# Reshaping a minibinder against a MaoC-like protein

The starting design is a 92-residue minibinder that lays one strand and one helix against its target, a MaoC-like domain-containing protein from a Chloroflexota bacterium. All structures and binding changes here are computed, not measured.

Target: MNAAKPVTAATVHAGQELPGFQRAITGMIMRTRQWHGTNIVHSDPAMAARQGMKKPPATGQISAAYIQEMCVAFLGEAMFFNSLLDVRFRRPVFEDERLAIGGTVAEVTPQPGGKKIAIHAWAKNQDGVEVTTARIEAFLPEKK

Starting design: MEESLVIDIRVLEVDERGRILALEVLTAEERELPPPPPDEEAPSVTVSQLEDGEVTVTFPPGVEDNEETIADAKDFARAALEPLLALRAELR

In silico complex, binder last:
């Protein structure tokens, strides 16, 4: 339902903001598989906020998915080919946190047939802490 | 010796709304890759999409090839592909 049209090679510019959004971390989302490889000692337990709640999961896969969702809305079909997302998981995420998902176009490089872009993206919790950051690289072709 | 687990995943089956019904692991191999930038201590995962319906997930060094890692890789692949597949389903 985000109505913004995907960016094009003609419309993209450095400094451009991606269509961000917010998500609440609920108990239902917390039952999704957690990122493997996170140090368990540092990602272990938060408070349950819902009735009958489970310990919140830690992590990264959820916030990475939100960043990917934003990037698809911004890039559209350009995400289908030759895209790369490099995600870094900086802090665990717990139930009852809210994540603000955002990003900006960091670089635009003209190339034959279009433009190469790099995006800096983040997930910030309610305290303004970047719990996840990412770099996305993609190619925007000029009009076919 | 900084070997990273690299997992290639392909979509096998998608429903009318773009939901992934099945994924297939094509390969799961350790490869020598450049280390993350030295000033970063946070673990990183790279998700790249080089071909329609395929995703490569690269884990940081030290991640083992086991059932949990494969499931995590599939979750990353689903997250990367389902929004695109849903967009296509709306546009048909």
């Amino acid at each position: 339902m985000n109505a913004a049209k995907p960016v094009t090679a003609a419309t993209v510019h450095a400094g451009q903001e991606l269509p961000g959004f917010q998500r609440a971390i609920t108990g239902m989302i917390m039952r999704t598989r957690q990122w493997h490889g996170t140090n368990i000692v540092h990602s272990d337990p938060a408070m349950a906020a819902r009735q009958g709640m489970k310990k919140p999961p830690a992590t990264g896969q959820i916030s990475a998915a939100y960043i990917q969702e934003m990037c698809v809305a911004f890039l559209g079909e350009a995400m289908f080919f030759n895209s790369l997302l490099d995600v870094r998981f900086r802090r665990p995420v717990f139930e009852d946190e809210r994540l603000a998902i955002g990003g900006t176009v960091a670089e635009v490089t003209p190339q034959p047939g279009g433009k190469k872009i790099a995006i800096h993206a983040w997930a910030k919790n309610q305290d303004g802490v970047e719990v996840t950051t990412a770099r996305i690289e993609a190619f925007l072709p000029e009009k076919k | 010796m900084e070997e990273s687990l690299v997992i290639d995943i392909r979509v096998l089956e998608v429903d009318e709304r773009g939901r992934i019904l099945a994924l297939e692991v094509l390969t799961a191999e350790e490869r020598e890759l450049p280390p993350p930038p030295p000033d970063e201590e946070a673990p990183s995962v790279t998700v790249s999409q080089l071909e329609d319906g395929e995703v490569t997930v690269t884990f940081p060094p030290g991640v083992e090839d086991n059932e949990e890692t494969i499931a995590d890789a599939k979750d990353f692949a689903r997250a990367a592909l389902e929004p695109l597949l849903a967009l296509r389903a709306e546009l048909r």

The binder's third strand pairs with a target strand, with V45, V47 and Q49 making backbone hydrogen bonds. On the binder's helix, F76 rests against target Q61, A64 and F89, and L84 against target V72, M79 and F80.

Each step alters the working design, meaning the best so far. Residues are the binder's unless marked as the target's.

## Step 1

Q: With D72->P + F76->L + L84->H, is binding tightened or loosened?

A: Greatly loosened, by prediction. No reliable pose emerges. Proline may disturb the helix beside target W35, while the other replacements shrink one hydrophobic contact and make another polar.

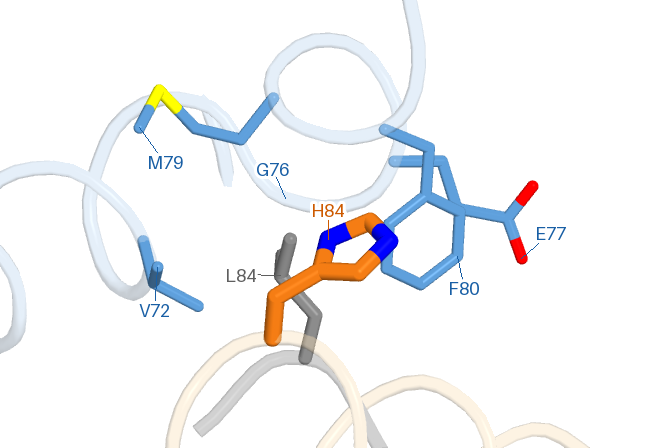
L84->H overlaid on the earlier pose near target V72, M79 and F80, with the old side chain gray, the new orange and target residues blue. The close-ups each come from a single predicted structure, whose polar contacts are dashed; the discussion ignores those that don't recur across predictions.

## Step 2

Q: If S48->A + Q49->F + F59->P were made, would binding suffer?

A: Yes, predicted binding suffers badly, and the binder's placement becomes uncertain. F59 had no steady target contact, but proline lacks a backbone NH and could disrupt the fourth strand.

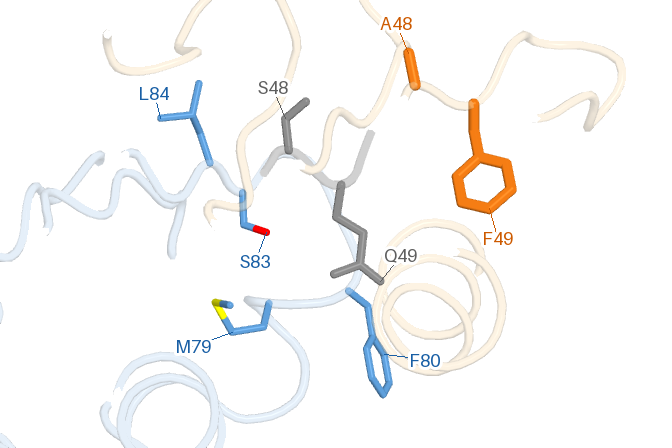
Q49->F + S48->A overlaid on the earlier pose, with target M79, F80, S83 and L84.

## Step 3

Q: Is P43->F + S48->N + D75->A + A80->E predicted to improve on the working design?

A: No, it is a large setback, with no dependable pose. P43 had bonded to target F89's backbone, and A80 to target Q68, where glutamate may be too bulky.

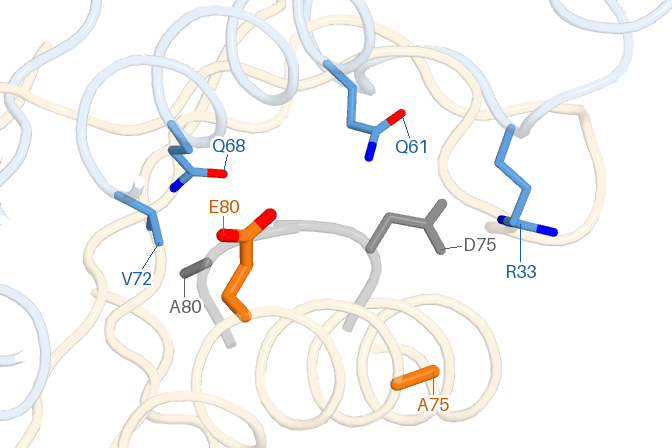
A80->E + D75->A overlaid on the earlier pose, with target R33, Q61 and Q68.

## Step 4

Q: How does binding fare with E67->Q + E68->I + F76->M + L84->A?

A: It is predicted to be severely impaired. The new contacts are uncertain, but losing F76's ring and most of L84's side chain plausibly weakens the helix's hydrophobic grip.

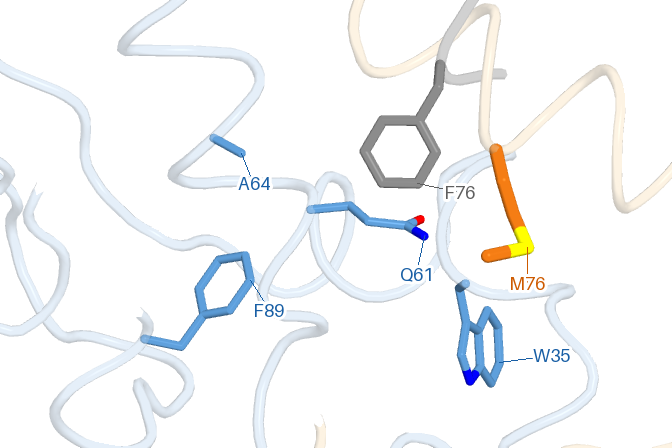
F76->M with target W35, Q61, A64 and F89.

## Step 5

Q: Does V47->I + E51->R + P83->E + R88->N leave binding better or worse?

A: Far worse, as modelled, with no settled pose. P83 had leaned on target V72, and R88 on target F80; glutamate and asparagine may cover those nonpolar groups poorly.

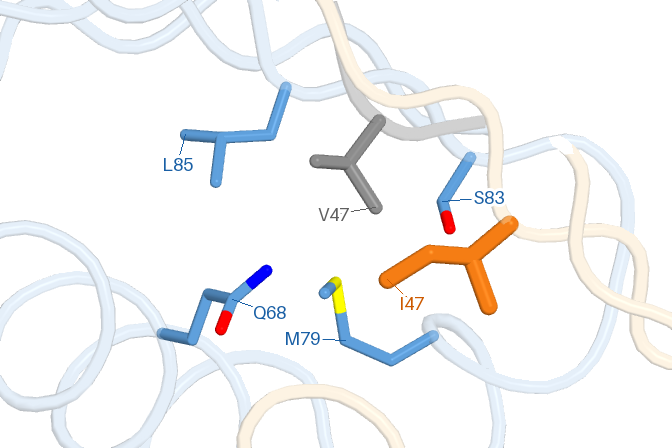
V47->I overlaid on the earlier pose, with target M79, S83 and L85.

## Step 6

Q: Does E40->W + Q49->Y + D52->F + L84->Y tighten or loosen binding?

A: It loosens predicted binding. The pose is unresolved, but tryptophan cannot keep loop residue E40's salt bridge to target R90, and four new aromatics may crowd the interface.

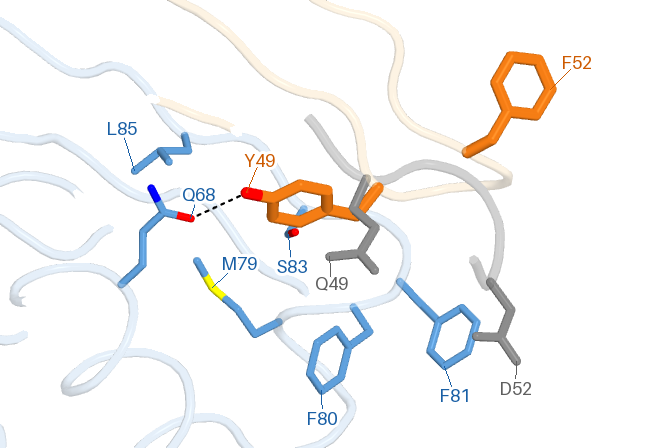
Q49->Y + D52->F with target M79, F80 and F81.

## Step 7

Q: Would binding suffer under A42->I + P43->A + L84->V?

A: Yes, heavily, by prediction, and no trustworthy placement remains. The loop beside target F89 and R90 loses proline's rigidity, while valine may fall short of the patch L84 filled.

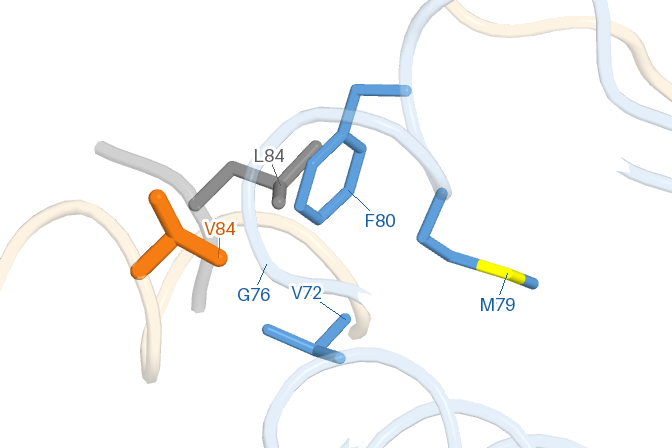
L84->V with target V72, M79 and F80.

## Step 8

Q: Is V45->T + E67->W + A80->L + P83->V a predicted improvement?

A: No, a setback. V45 had paired with target V87 and touched target F89; the more polar threonine only grazes that strand. L80 and V83 meet target Q68, but the binder shifts and L84 leaves target V72.

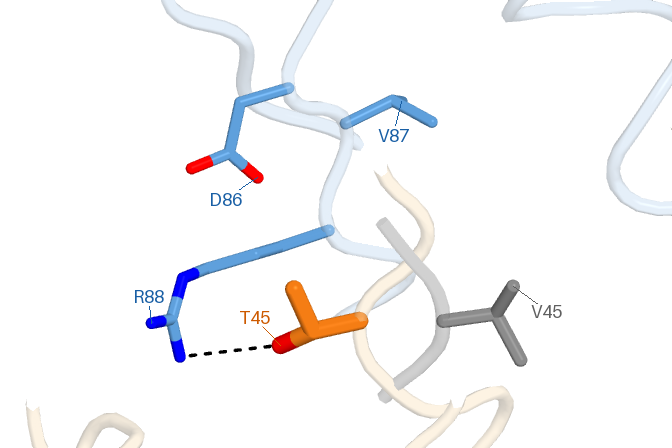
V45->T with target D86, V87 and R88, the old binder overlaid on the new pose.

## Step 9

Q: What is the binding outcome of V45->H + F59->I + T69->Q?

A: Sharply impaired binding is predicted, without a clear pose. Histidine may fit poorly where valine met target F89, and the other replacements could affect the binder's own fold.

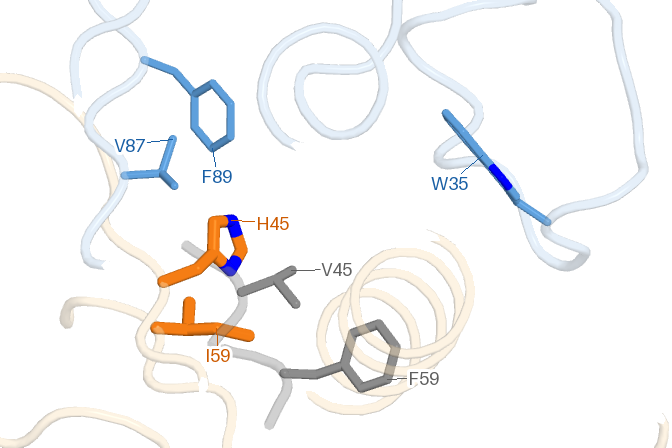
V45->H + F59->I with target W35, V87 and F89.

## Step 10

Q: Is binding better or worse with E68->F + F76->N + L87->M?

A: Worse, as computed. Small, polar N76 keeps only a glancing contact with target F89. M87 reaches target Q68, E69 and V72, but in the shifted pose P43 and V45 both lose target F89.

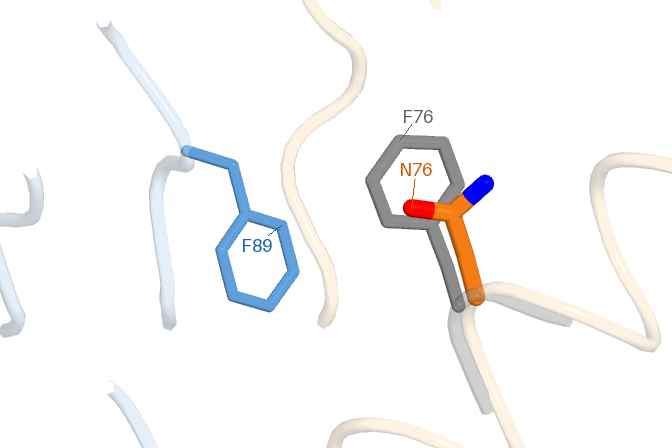
F76->N with target F89, the old binder overlaid on the new pose.

## Step 11

Q: With A42->L + S44->Q + F76->V, is binding tightened or loosened?

A: Loosened, by prediction. Loop residues L42 and Q44 pick up target F89, but V76 loses its hold on the target. P43 and V45 again let go of target F89, suggesting that F76's ring helps seat the strand too.

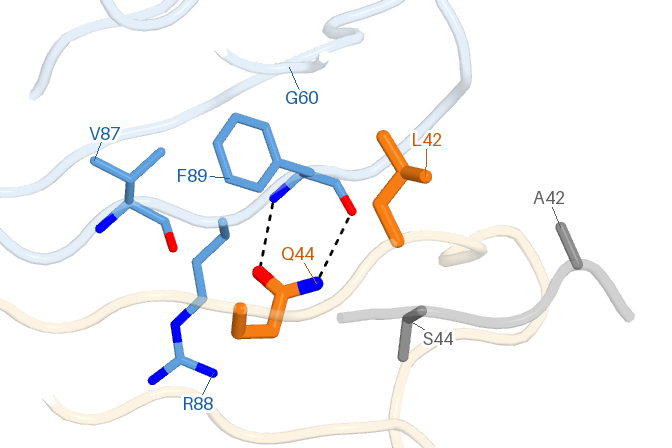
A42->L + S44->Q with target R88 and F89, the old binder overlaid on the new pose.

## Step 12

Q: If S44->V + F59->K + A71->R were made, would binding suffer?

A: Yes, predicted binding suffers, and the pose is doubtful. Only S44 had a steady partner, target R88, so contacts explain little. A charge at position 59 might destabilize the binder.

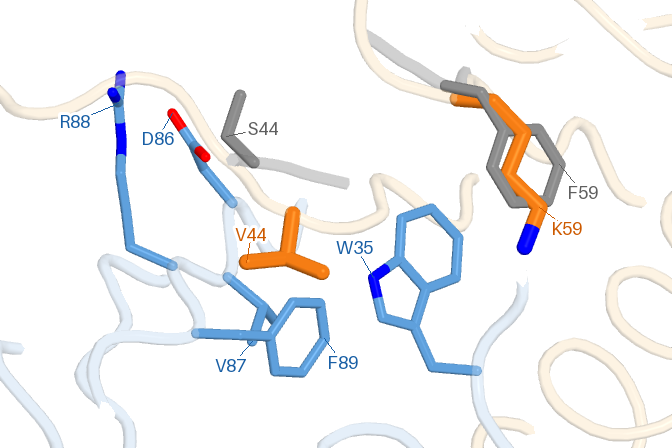
S44->V + F59->K overlaid on the earlier pose, with target W35, R88 and F89.

## Step 13

Q: Is Q49->F + D65->L + D72->A predicted to improve on the working design?

A: Yes, by a wide margin. After the preceding losses, this variant succeeds the start as the working design. F49 gives up glutamine's hydrogen bond to target M79 but lies against target M79, F80 and S83, keeping the backbone pairing. A72 still touches target W35, now without a charge, and L65 has no steady partner. Elsewhere, E40 gains a salt bridge to target R88, and T46 a hydrogen bond to target D86.

Better matching of nonpolar surfaces may explain the gain, though no replacement is isolated. Q49->F also appeared in step 2, where its companions probably caused the loss.

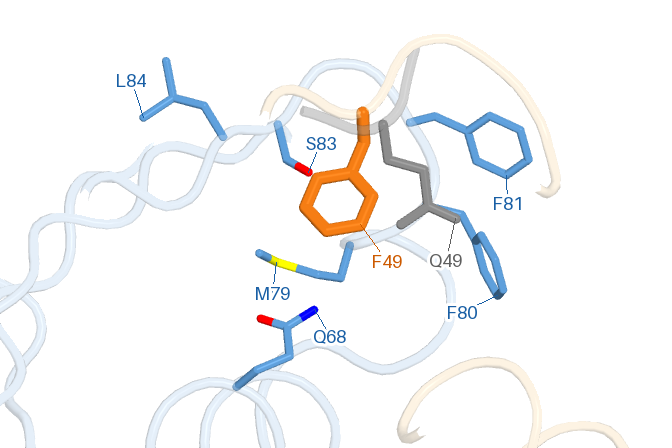
Q49->F with target M79, F80 and S83.

## Step 14

Q: How does binding fare with E40->Q + D75->E + L84->E?

A: It is predicted to be much impaired, with no convincing pose. Glutamine cannot form E40's salt bridges to target R88 and R90, and E84 would bring charge to a hydrophobic patch.

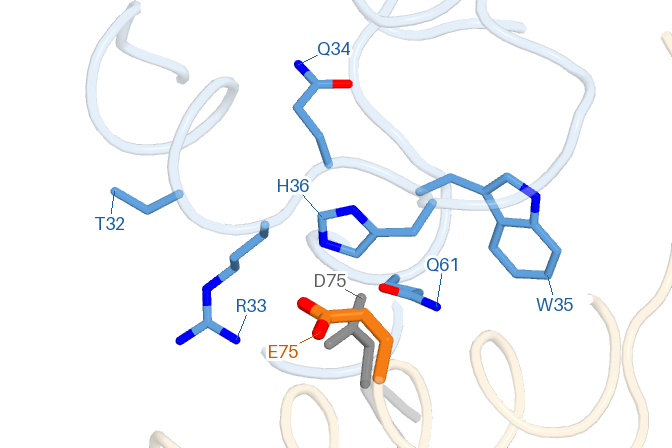
D75->E with target R33, H36 and Q61.

## Step 15

Q: Does P43->D + E68->N + P83->L + R88->W leave binding better or worse?

A: Far worse, as modelled. Placement is uncertain, but tryptophan forfeits R88's salt bridge to target E77, and leucine may not fit where P83 met target Q68, E69 and V72.

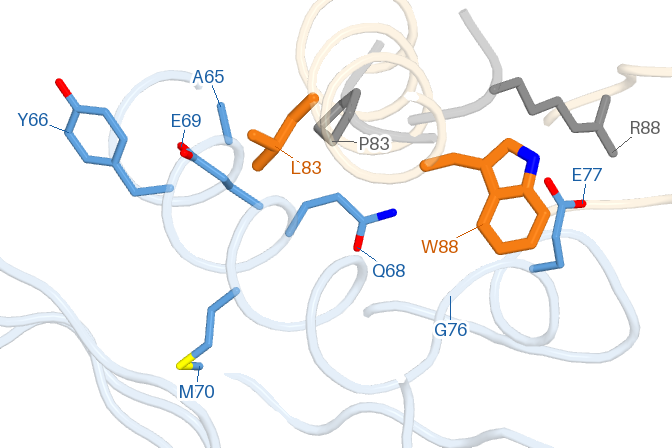
R88->W + P83->L overlaid on the earlier pose, with target Q68, E69 and E77.

## Step 16

Q: Does L21->T + T46->R + S48->E + A72->D tighten or loosen binding?

A: It greatly loosens predicted binding. The binder sits differently, with T21 on its second strand pairing to target F89, and D72 bonding to target Q61. R46 and E48 lose the target strand, hinting that long, charged side chains suit it poorly here.

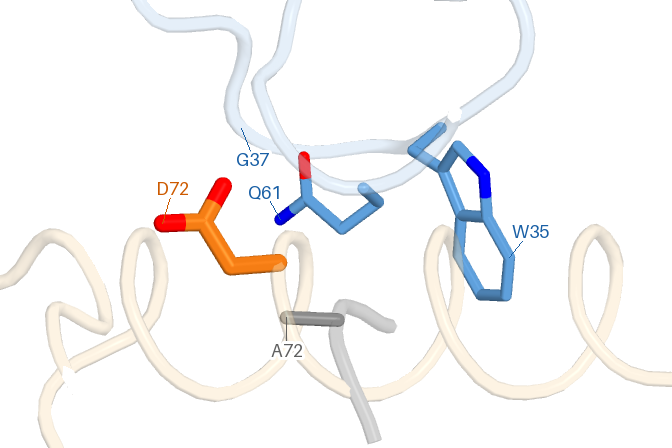
A72->D with target W35, G37 and Q61.

## Step 17

Q: Would binding suffer under F49->M + F76->I + P83->S + L84->Y?

A: Yes, severely, by prediction. M49 keeps only target F80 and loses its backbone pairing, while I76 has no steady contact. S83 and Y84 find new partners as the binder shifts, apparently too little to offset losing both phenylalanines.

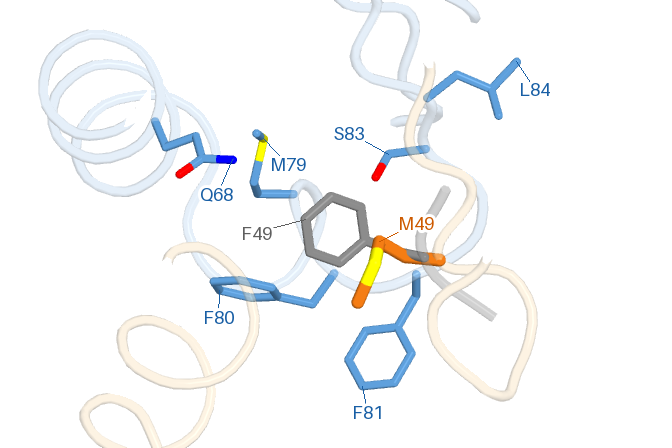
F49->M with target M79, F80 and S83.

## Step 18

Q: Is T27->S + T46->S + S48->A + L87->Y a predicted improvement on the working design?

A: Yes, and all four are carried forward. S46 keeps the hydrogen bond to target D86, A48 still skims the target strand, and S27 has no steady contact. Y87 meets target V72 and G76 as leucine did. Its ring may cover them better, but the contacts do not clearly explain the gain.

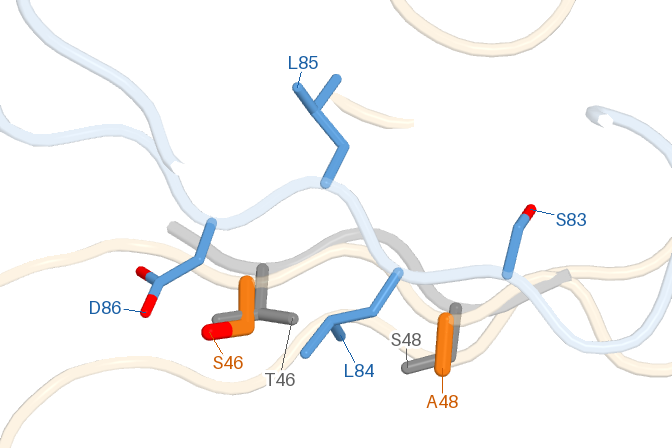
T46->S + S48->A with target S83, L84 and D86.

## What the target wants

The best design combines steps 13 and 18. It has a confidently modelled interface and is predicted to bind far better than the start.

Final design: MEESLVIDIRVLEVDERGRILALEVLSAEERELPPPPPDEEAPSVSVAFLEDGEVTVTFPPGVELNEETIAAAKDFARAALEPLLAYRAELR

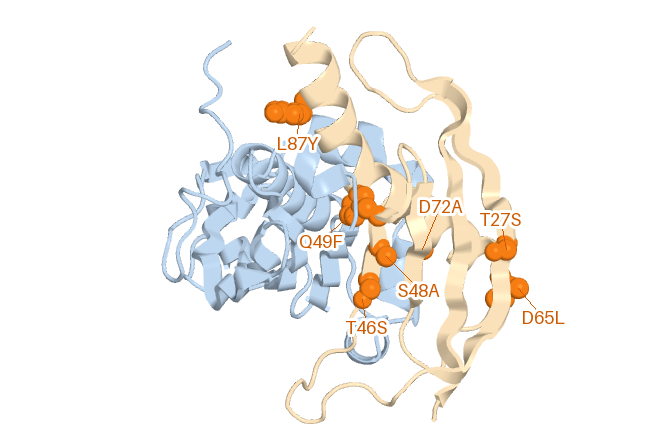
The final complex, with the target pale blue, the binder pale orange and side chains that differ from the start as orange spheres.

Because replacements came in groups, preferences at single positions are inferences. The predictions favor a strand paired with target N82 through V87, with valines at 45 and 47, a small hydroxyl side chain at 46 for target D86, a small residue at 48, and phenylalanine at 49 beside target M79.

On the helix, they favor alanine at 72, phenylalanine at 76 against target Q61 and F89, compact residues at 80 and 83, leucine at 84 against target V72, M79 and F80, and tyrosine at 87. Complementary charges flank this core: binder E40 meets target R88 and R90, and binder R88 meets target E77.

The predictions argue against replacing F76 or L84, putting polar residues at 45, or placing long, charged ones at 46 and 48. Every variant that altered P43, F59 or P83 also lost ground, so residues that may hold the binder's own shape deserve care as well.